Student: This site on an acyltransferase from Verrucomicrobiota is mostly loops, crowded with lysines and arginines. How does an antibody Fv grip side chains that are charged at the tip but greasy along the stem?

Target: MSNVKADRHVKGDWWPHPIPPNVKFGEGFYCESAQIFRHLRSTKRRAVVIGDHVSCYAGCSFSVGENGQCTIGDFTLLNGALIMAEDKIDGRR

Starting design: VH: EVQLQQSGAELVRPGALVKLSCKASGFSITTYFIHWVKQRPEQGLELIGWILAAKNKTIYDPKFQDKASITADTSSNTAYLQLSSLTSEDTAVYYCAREYQDVFDYWGQGTTLTVSS VL: DIKMTQSPSSMSASLGESVTITCKASRDIDGELSWYQQKPWKSPKTLIYYRHNLEDGVPSRFSGSGSGQDYSLTISSLESDDTATYYCLQNYDELNTFGSGTKLELK

Tutor: It can pair with the charges, lie against the stems or hydrogen-bond to the backbone. All structures and effects here come from computation, not experiment. Numbering is sequential along each chain, with no antibody scheme. Binder residues are marked heavy or light; all others are the target's.

Student: The first trial changes heavy histidine 35 to threonine and heavy lysine 57 to histidine. The histidine grazes Arg45, and the lysine rests against Thr43.

Tutor: The pair is predicted to be helpful and becomes the working design. Heavy His57 still meets Thr43, while heavy Thr35 has no steady partner. Shedding a positive charge near this basic patch may contribute.

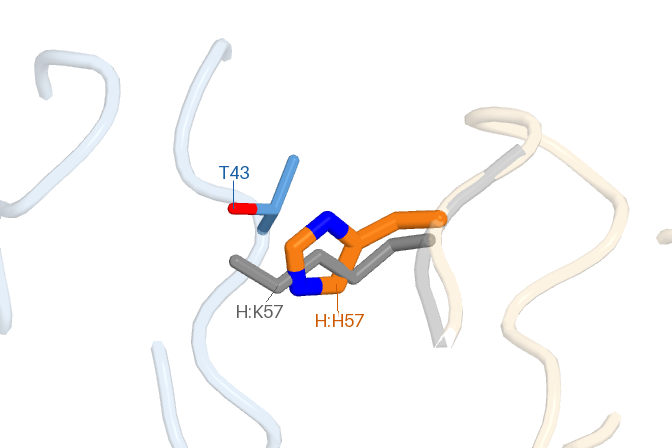
Heavy lysine 57 to histidine beside Thr43, with the old side chain gray, the new one orange and target residues blue. Throughout, dashed lines are the polar contacts of just the one model drawn; the text counts only contacts that most of the models share.

Student: What about heavy threonine 31 to asparagine with heavy aspartate 102 to tyrosine? The threonine touches Arg8 and Pro18; the aspartate forms salt bridges with Lys24, Arg45 and Arg46.

Tutor: They are predicted to be harmless, but bring no gain and are left behind. Heavy Asn31 keeps only Pro18. Heavy Tyr102 lies against all three basic residues, so ring contact may compensate for the lost bridges.

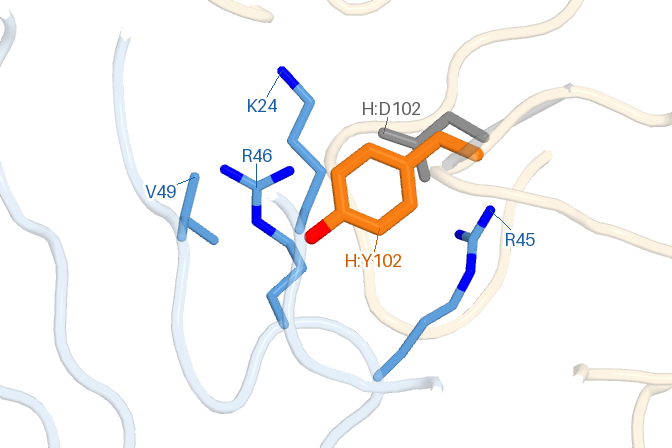
Heavy aspartate 102 to tyrosine among Lys24, Arg45 and Arg46.

Student: Next come heavy threonine 31 to aspartate, heavy threonine 35 to histidine and light asparagine 96 to serine. Heavy Thr31 meets Arg8 and Pro18, heavy Thr35 nothing steadily, and light Asn96 brushes Arg45.

Tutor: This scores above the working design and replaces it, with heavy His57 retained and heavy His35 restored. Light Ser96 hydrogen-bonds to Arg45, and heavy Asp31 touches Pro18. Heavy Gln101 gains a bond to the Val23 backbone, though heavy Asp102 loses its Arg45 bridge. The new bonds and added negative charge may both help, but no mutation is isolated.

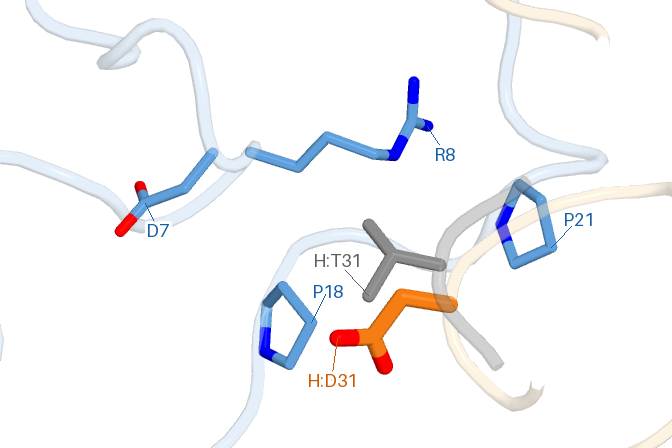
Heavy threonine 31 to aspartate near Asp7, Arg8, Pro18 and Pro21.

Student: And heavy threonine 30 to leucine with light glutamate 94 to glutamine? The threonine skims Pro21. The glutamate lies along Lys44 and Arg45 and bonds to the Arg45 backbone.

Tutor: Both are predicted to be tolerated, leaving the working design unchanged. Heavy Leu30 remains peripheral. Light Gln94 keeps the Lys44 contact and backbone bond, suggesting that charge is dispensable there.

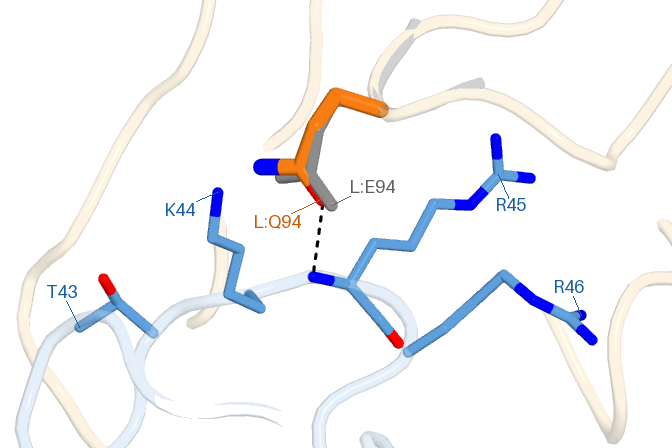
Light glutamate 94 to glutamine beside Lys44, Arg45 and Arg46.

Student: Suppose we take heavy aspartate 102 to arginine and heavy phenylalanine 104 to asparagine. The aspartate now bridges Lys24 and Arg46; the phenylalanine just reaches Arg45.

Tutor: That is expected to hurt. Heavy Arg102 bonds to the Phe25 backbone but sits close to Arg46, probably trading attraction for repulsion. Heavy Asn104 has no steady contact and may share the blame.

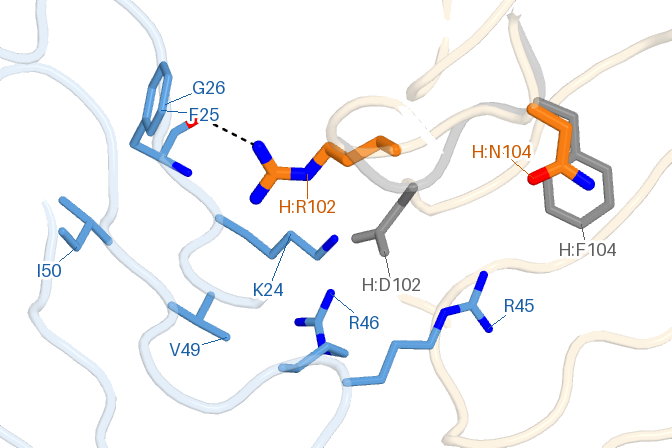
Heavy aspartate 102 to arginine and phenylalanine 104 to asparagine near Lys24, Phe25, Arg45 and Arg46.

Student: Then heavy aspartate 31 to leucine, light tyrosine 92 to arginine and light glutamate 94 to serine? They respectively touch Pro18, graze Arg46, and hold Lys44 and Arg45.

Tutor: The combination is predicted to be very damaging. Heavy Leu31 keeps Pro18, but light Arg92 brings a like charge near Arg46, and light Ser94 loses the backbone bond. Repulsion and shortened reach plausibly add up.

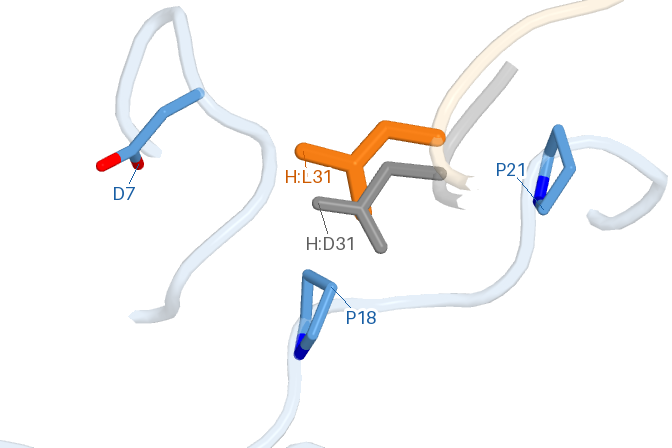
Heavy aspartate 31 to leucine near Asp7, Pro18 and Pro21.

Student: How about light glutamate 32 to leucine and light leucine 95 to tyrosine? The glutamate makes a salt bridge with Arg46, and the leucine brushes Arg45.

Tutor: They score level with the working design, which stays. Light Leu32 still leans on Arg46, and light Tyr95 remains marginal. The bridge seems replaceable, perhaps because heavy Asp102 also pairs with that arginine.

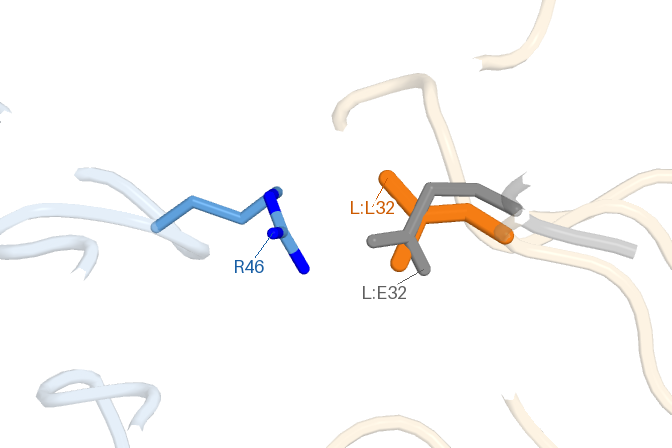
Light glutamate 32 to leucine beside Arg46.

Student: Now heavy phenylalanine 33 to arginine and heavy lysine 55 to proline. The ring covers Pro21, Asn22 and Arg45; the lysine touches Thr43 and bonds to the Leu40 backbone.

Tutor: These are expected to hurt badly. Heavy Arg33 bonds to the Thr43 backbone but crowds the positive Arg45, and heavy Pro55 cannot supply the Leu40 bond. The pose shifts, pulling heavy Trp50 off Arg45 and heavy Leu52 off Pro21. Either mutation could drive that.

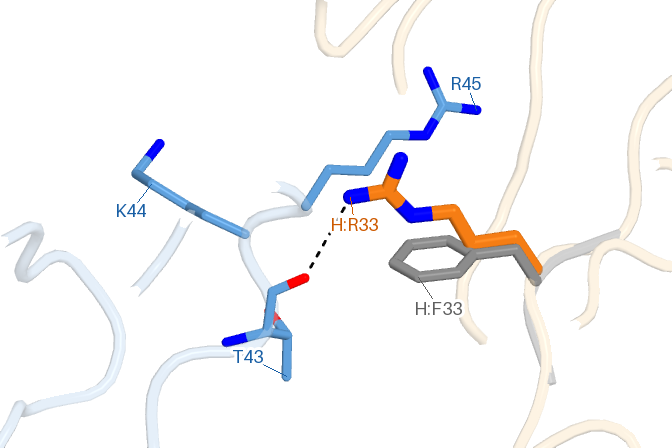
Heavy phenylalanine 33 to arginine near Thr43, Lys44 and Arg45, with the old binder overlaid on the new pose.

Student: What of heavy threonine 30 to alanine and heavy aspartate 31 to isoleucine? One skims Pro21, the other meets Pro18.

Tutor: The prediction is that they are harmful. Heavy Ala30 still skims Pro21, and heavy Ile31 adds contact with Asp7. However, heavy Tyr32 leaves Arg8 and heavy Gln101 loses its Val23 bond, as in the trial with heavy Leu31. A greasy residue here may unsettle its neighbors.

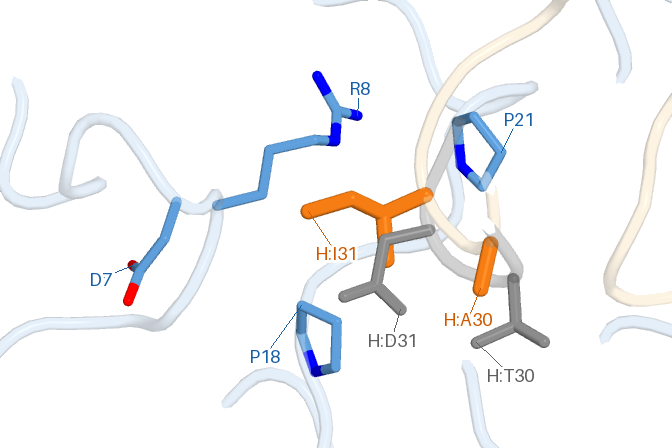
Heavy aspartate 31 to isoleucine and threonine 30 to alanine near Asp7, Arg8, Pro18 and Pro21.

Student: Consider heavy phenylalanine 33 to isoleucine with light glutamate 55 to methionine. The ring spans Pro21, Asn22 and Arg45; the glutamate has no steady contact.

Tutor: This pair is predicted to be tolerated, without gain, so neither is kept. Heavy Ile33 holds only Arg45, light Met55 stays clear of the target, and the heavy Asp31 backbone bonds to Arg8. A smaller hydrophobe apparently suffices.

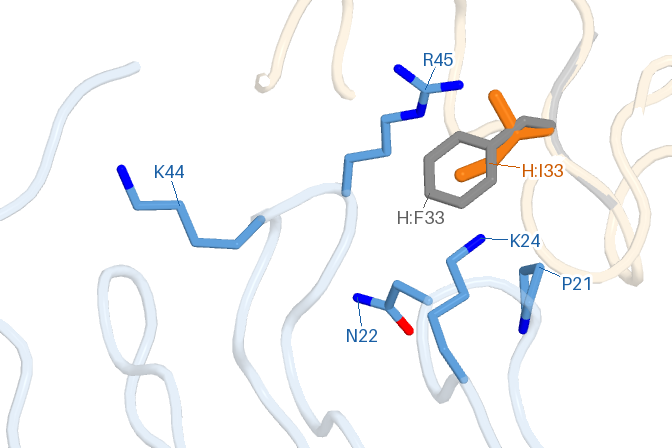
Heavy phenylalanine 33 to isoleucine near Pro21, Asn22 and Arg45.

Student: And heavy aspartate 31 to glutamate with heavy phenylalanine 104 to proline? The aspartate sits against Pro18, and the phenylalanine grazes Arg45.

Tutor: Together they score far below the working design. Heavy Glu31 only brushes its surroundings, and heavy Pro104 has no steady partner. These small contact changes hardly explain the drop; proline may distort the heavy chain's third binding loop.

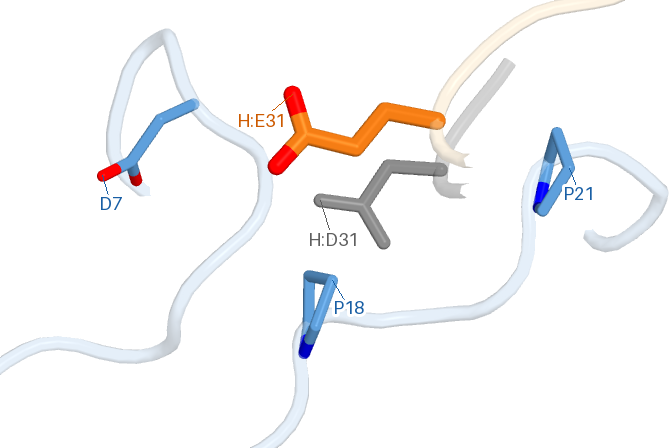
Heavy aspartate 31 to glutamate near Asp7, Pro18 and Pro21.

Student: Next are heavy aspartate 102 to valine, light aspartate 93 to tyrosine and light glutamate 94 to glutamine. The first bridges Lys24 and Arg46, the second bonds to Arg45 through its own backbone, and the third holds Lys44 and Arg45.

Tutor: The set is predicted to be severely harmful. Both light residues keep their hydrogen bonds, but light Gln94 slips off Lys44 and heavy Val102 loses steady contact altogether. Valine offers neither charge nor a broad ring, and removing three acids at once probably adds to the cost.

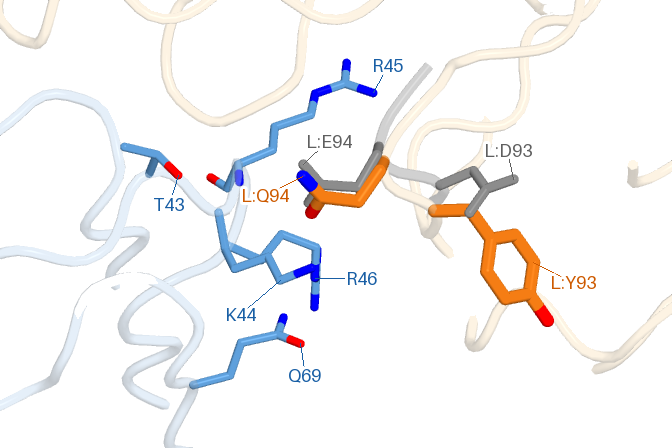
Light glutamate 94 to glutamine and aspartate 93 to tyrosine beside Lys44, Arg45 and Arg46.

Student: What happens with heavy glutamine 101 to asparagine and light asparagine 91 to aspartate? The glutamine rests on Phe25 and bonds to the Val23 and Phe25 backbones; the asparagine skims Arg45 and Arg46.

Tutor: They are expected neither to help nor to hurt, and are not adopted. The shorter heavy Asn101 keeps only the Phe25 bond, while light Asp91 gains an Arg45 salt bridge and a backbone bond to Arg46. Loss and gain may cancel.

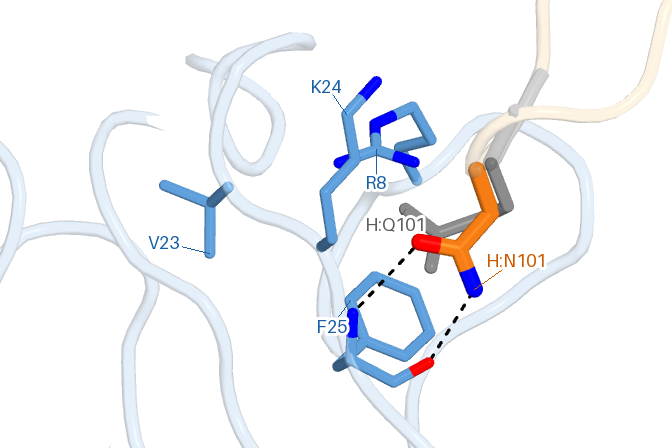
Heavy glutamine 101 to asparagine beside Val23, Lys24 and Phe25.

Student: Then heavy tryptophan 50 to threonine and heavy tyrosine 100 to phenylalanine? Their rings lie against Arg45 and Arg8, respectively.

Tutor: Those mutations are predicted to be damaging. Heavy Phe100 keeps Arg8, but heavy Thr50 falls short of Arg45. Aromatic faces suit arginine's flat, charged tip, so the lost tryptophan is suspect, though the missing hydroxyl could matter too.

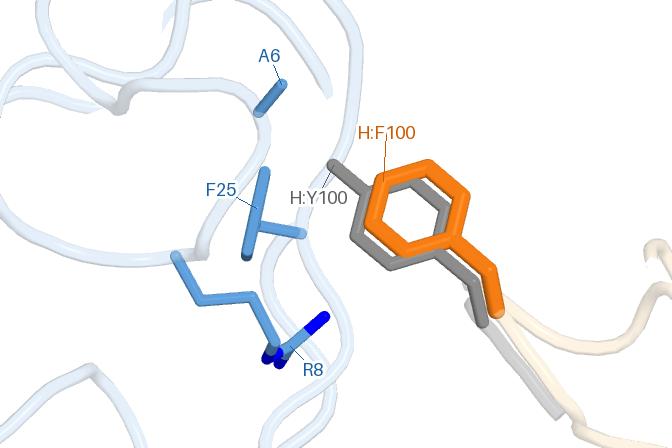
Heavy tyrosine 100 to phenylalanine near Ala6, Arg8 and Phe25.

Student: Take heavy threonine 30 to tyrosine, heavy tyrosine 32 to histidine and heavy glutamate 99 to glutamine. They respectively graze Pro21, lean on Arg8, and bridge Lys24 and Arg45.

Tutor: A large drop puts this well below the working design. Heavy Tyr30 and heavy His32 lack steady contacts, and heavy Gln99 offers just a hydrogen bond to Arg45. Heavy Asp102 also loses its Arg46 bridge. Weakened charge pairing at the center is a likely contributor.

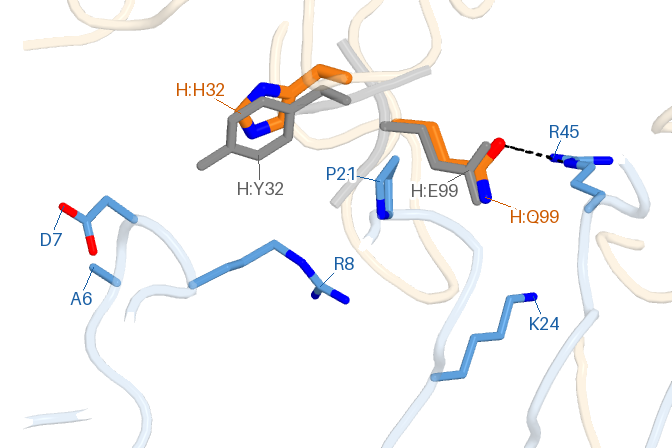
Heavy glutamate 99 to glutamine and tyrosine 32 to histidine near Arg8, Lys24 and Arg45.

Student: What about heavy tyrosine 32 to histidine, heavy tyrosine 100 to phenylalanine and heavy phenylalanine 104 to tyrosine? Both tyrosines flank Arg8, and the phenylalanine brushes Arg45.

Tutor: The trio is expected to hurt. Heavy Phe100 and heavy Tyr104 keep the old contacts, but heavy His32 only skims Arg8 and Pro21. Its smaller ring may cover the arginine poorly.

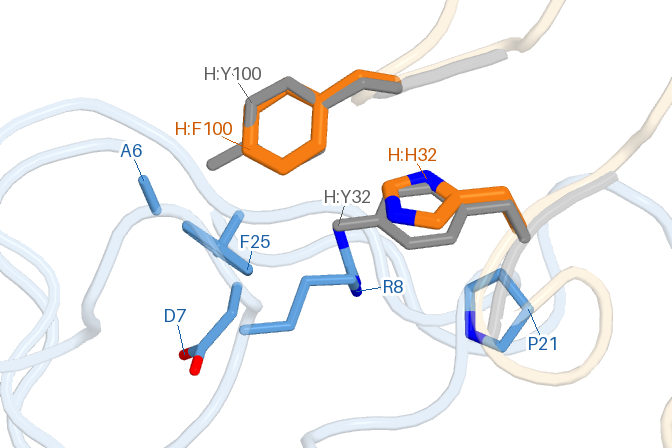
Heavy tyrosine 32 to histidine and tyrosine 100 to phenylalanine around Arg8, Pro21 and Phe25.

Student: And heavy phenylalanine 33 to glutamine with heavy glutamine 101 to lysine? The ring covers Pro21, Asn22 and Arg45; the glutamine binds the Val23 and Phe25 backbones.

Tutor: This is predicted to be highly damaging. Heavy Gln33 bonds to Lys24 and the Arg45 backbone, but heavy Lys101 finds no steady partner, and heavy Asp102 loses its Lys24 bridge. New polar bonds seemingly cannot repay lost hydrophobic cover and backbone anchoring.

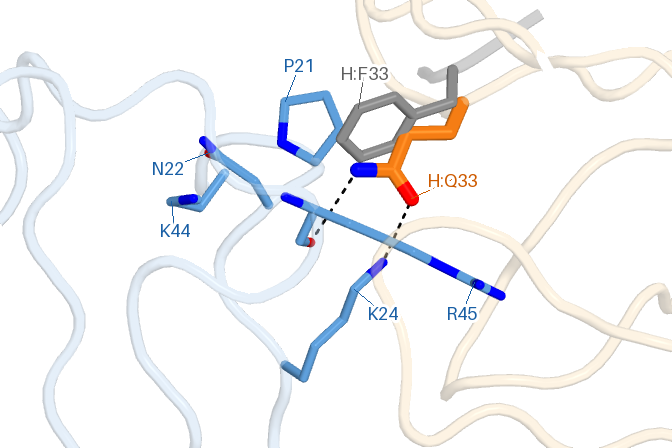
Heavy phenylalanine 33 to glutamine near Pro21, Lys24 and Arg45.

Student: How do heavy phenylalanine 33 to isoleucine and light asparagine 91 to glycine fare? The ring meets Pro21, Asn22 and Arg45, while the asparagine grazes Arg45 and Arg46.

Tutor: They are predicted to be advantageous and join the working design. Heavy Ile33 touches Pro21 and Arg45, and light Gly91 remains marginal. The heavy Asp31 backbone bonds to Arg8, and heavy Asp102 settles against Arg46. The earlier isoleucine pairing made no difference, so glycine may be making room, but it is never tested alone.

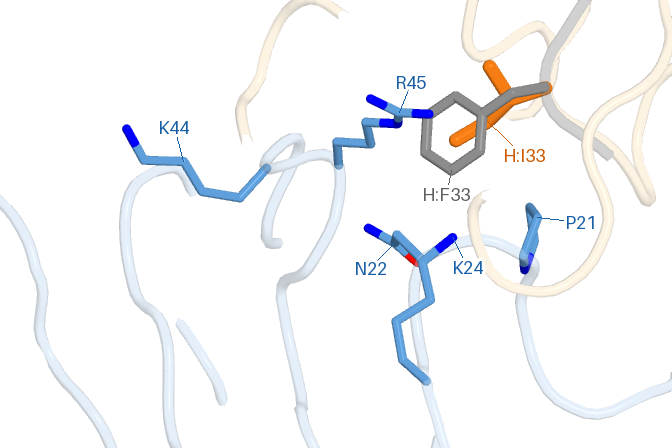
Heavy phenylalanine 33 to isoleucine beside Pro21, Lys24 and Arg45.

Student: Which design comes out best overall?

Tutor: That one, which scores far above the start and has a confidently predicted interface. It carries heavy Asp31, heavy Ile33, heavy His57, light Gly91 and light Ser96.

Final design: VH: EVQLQQSGAELVRPGALVKLSCKASGFSITDYIIHWVKQRPEQGLELIGWILAAKNHTIYDPKFQDKASITADTSSNTAYLQLSSLTSEDTAVYYCAREYQDVFDYWGQGTTLTVSS VL: DIKMTQSPSSMSASLGESVTITCKASRDIDGELSWYQQKPWKSPKTLIYYRHNLEDGVPSRFSGSGSGQDYSLTISSLESDDTATYYCLQGYDELSTFGSGTKLELK

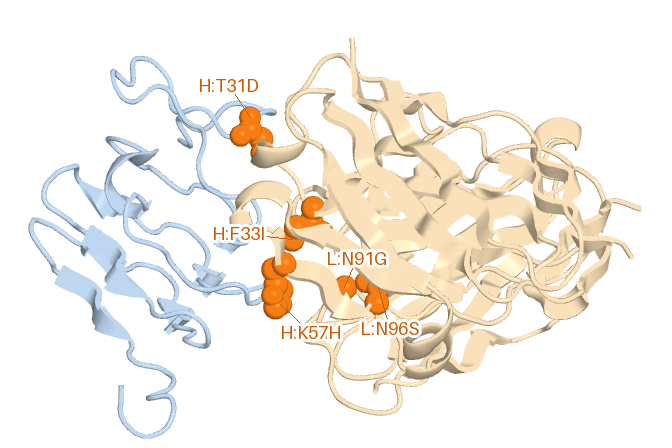
The final complex, with the target pale blue, the binder pale orange and side chains that differ from the start as orange spheres.

Student: So what does this target want from a binder?

Tutor: The predictions favor acids at heavy 99 and 102 facing Lys24, Arg45 and Arg46, although tyrosine can stand in at heavy 102. Arg45 also suits hydrophobic cover from heavy Trp50 and heavy Ile33, with a hydrogen bond from light Ser96. Arg8 suits tyrosines at heavy 32 and 100, with a short polar residue at heavy 31. Heavy Gln101, heavy Lys55 and a long polar side chain at light 94 anchor the target's backbone.

Since the mutations come in groups, the warnings are inferences too. The predictions disfavor new positive charges near Arg45 and Arg46, stripping several acids together, shrinking the rings at heavy 32 and 50, and prolines at heavy 55 and 104.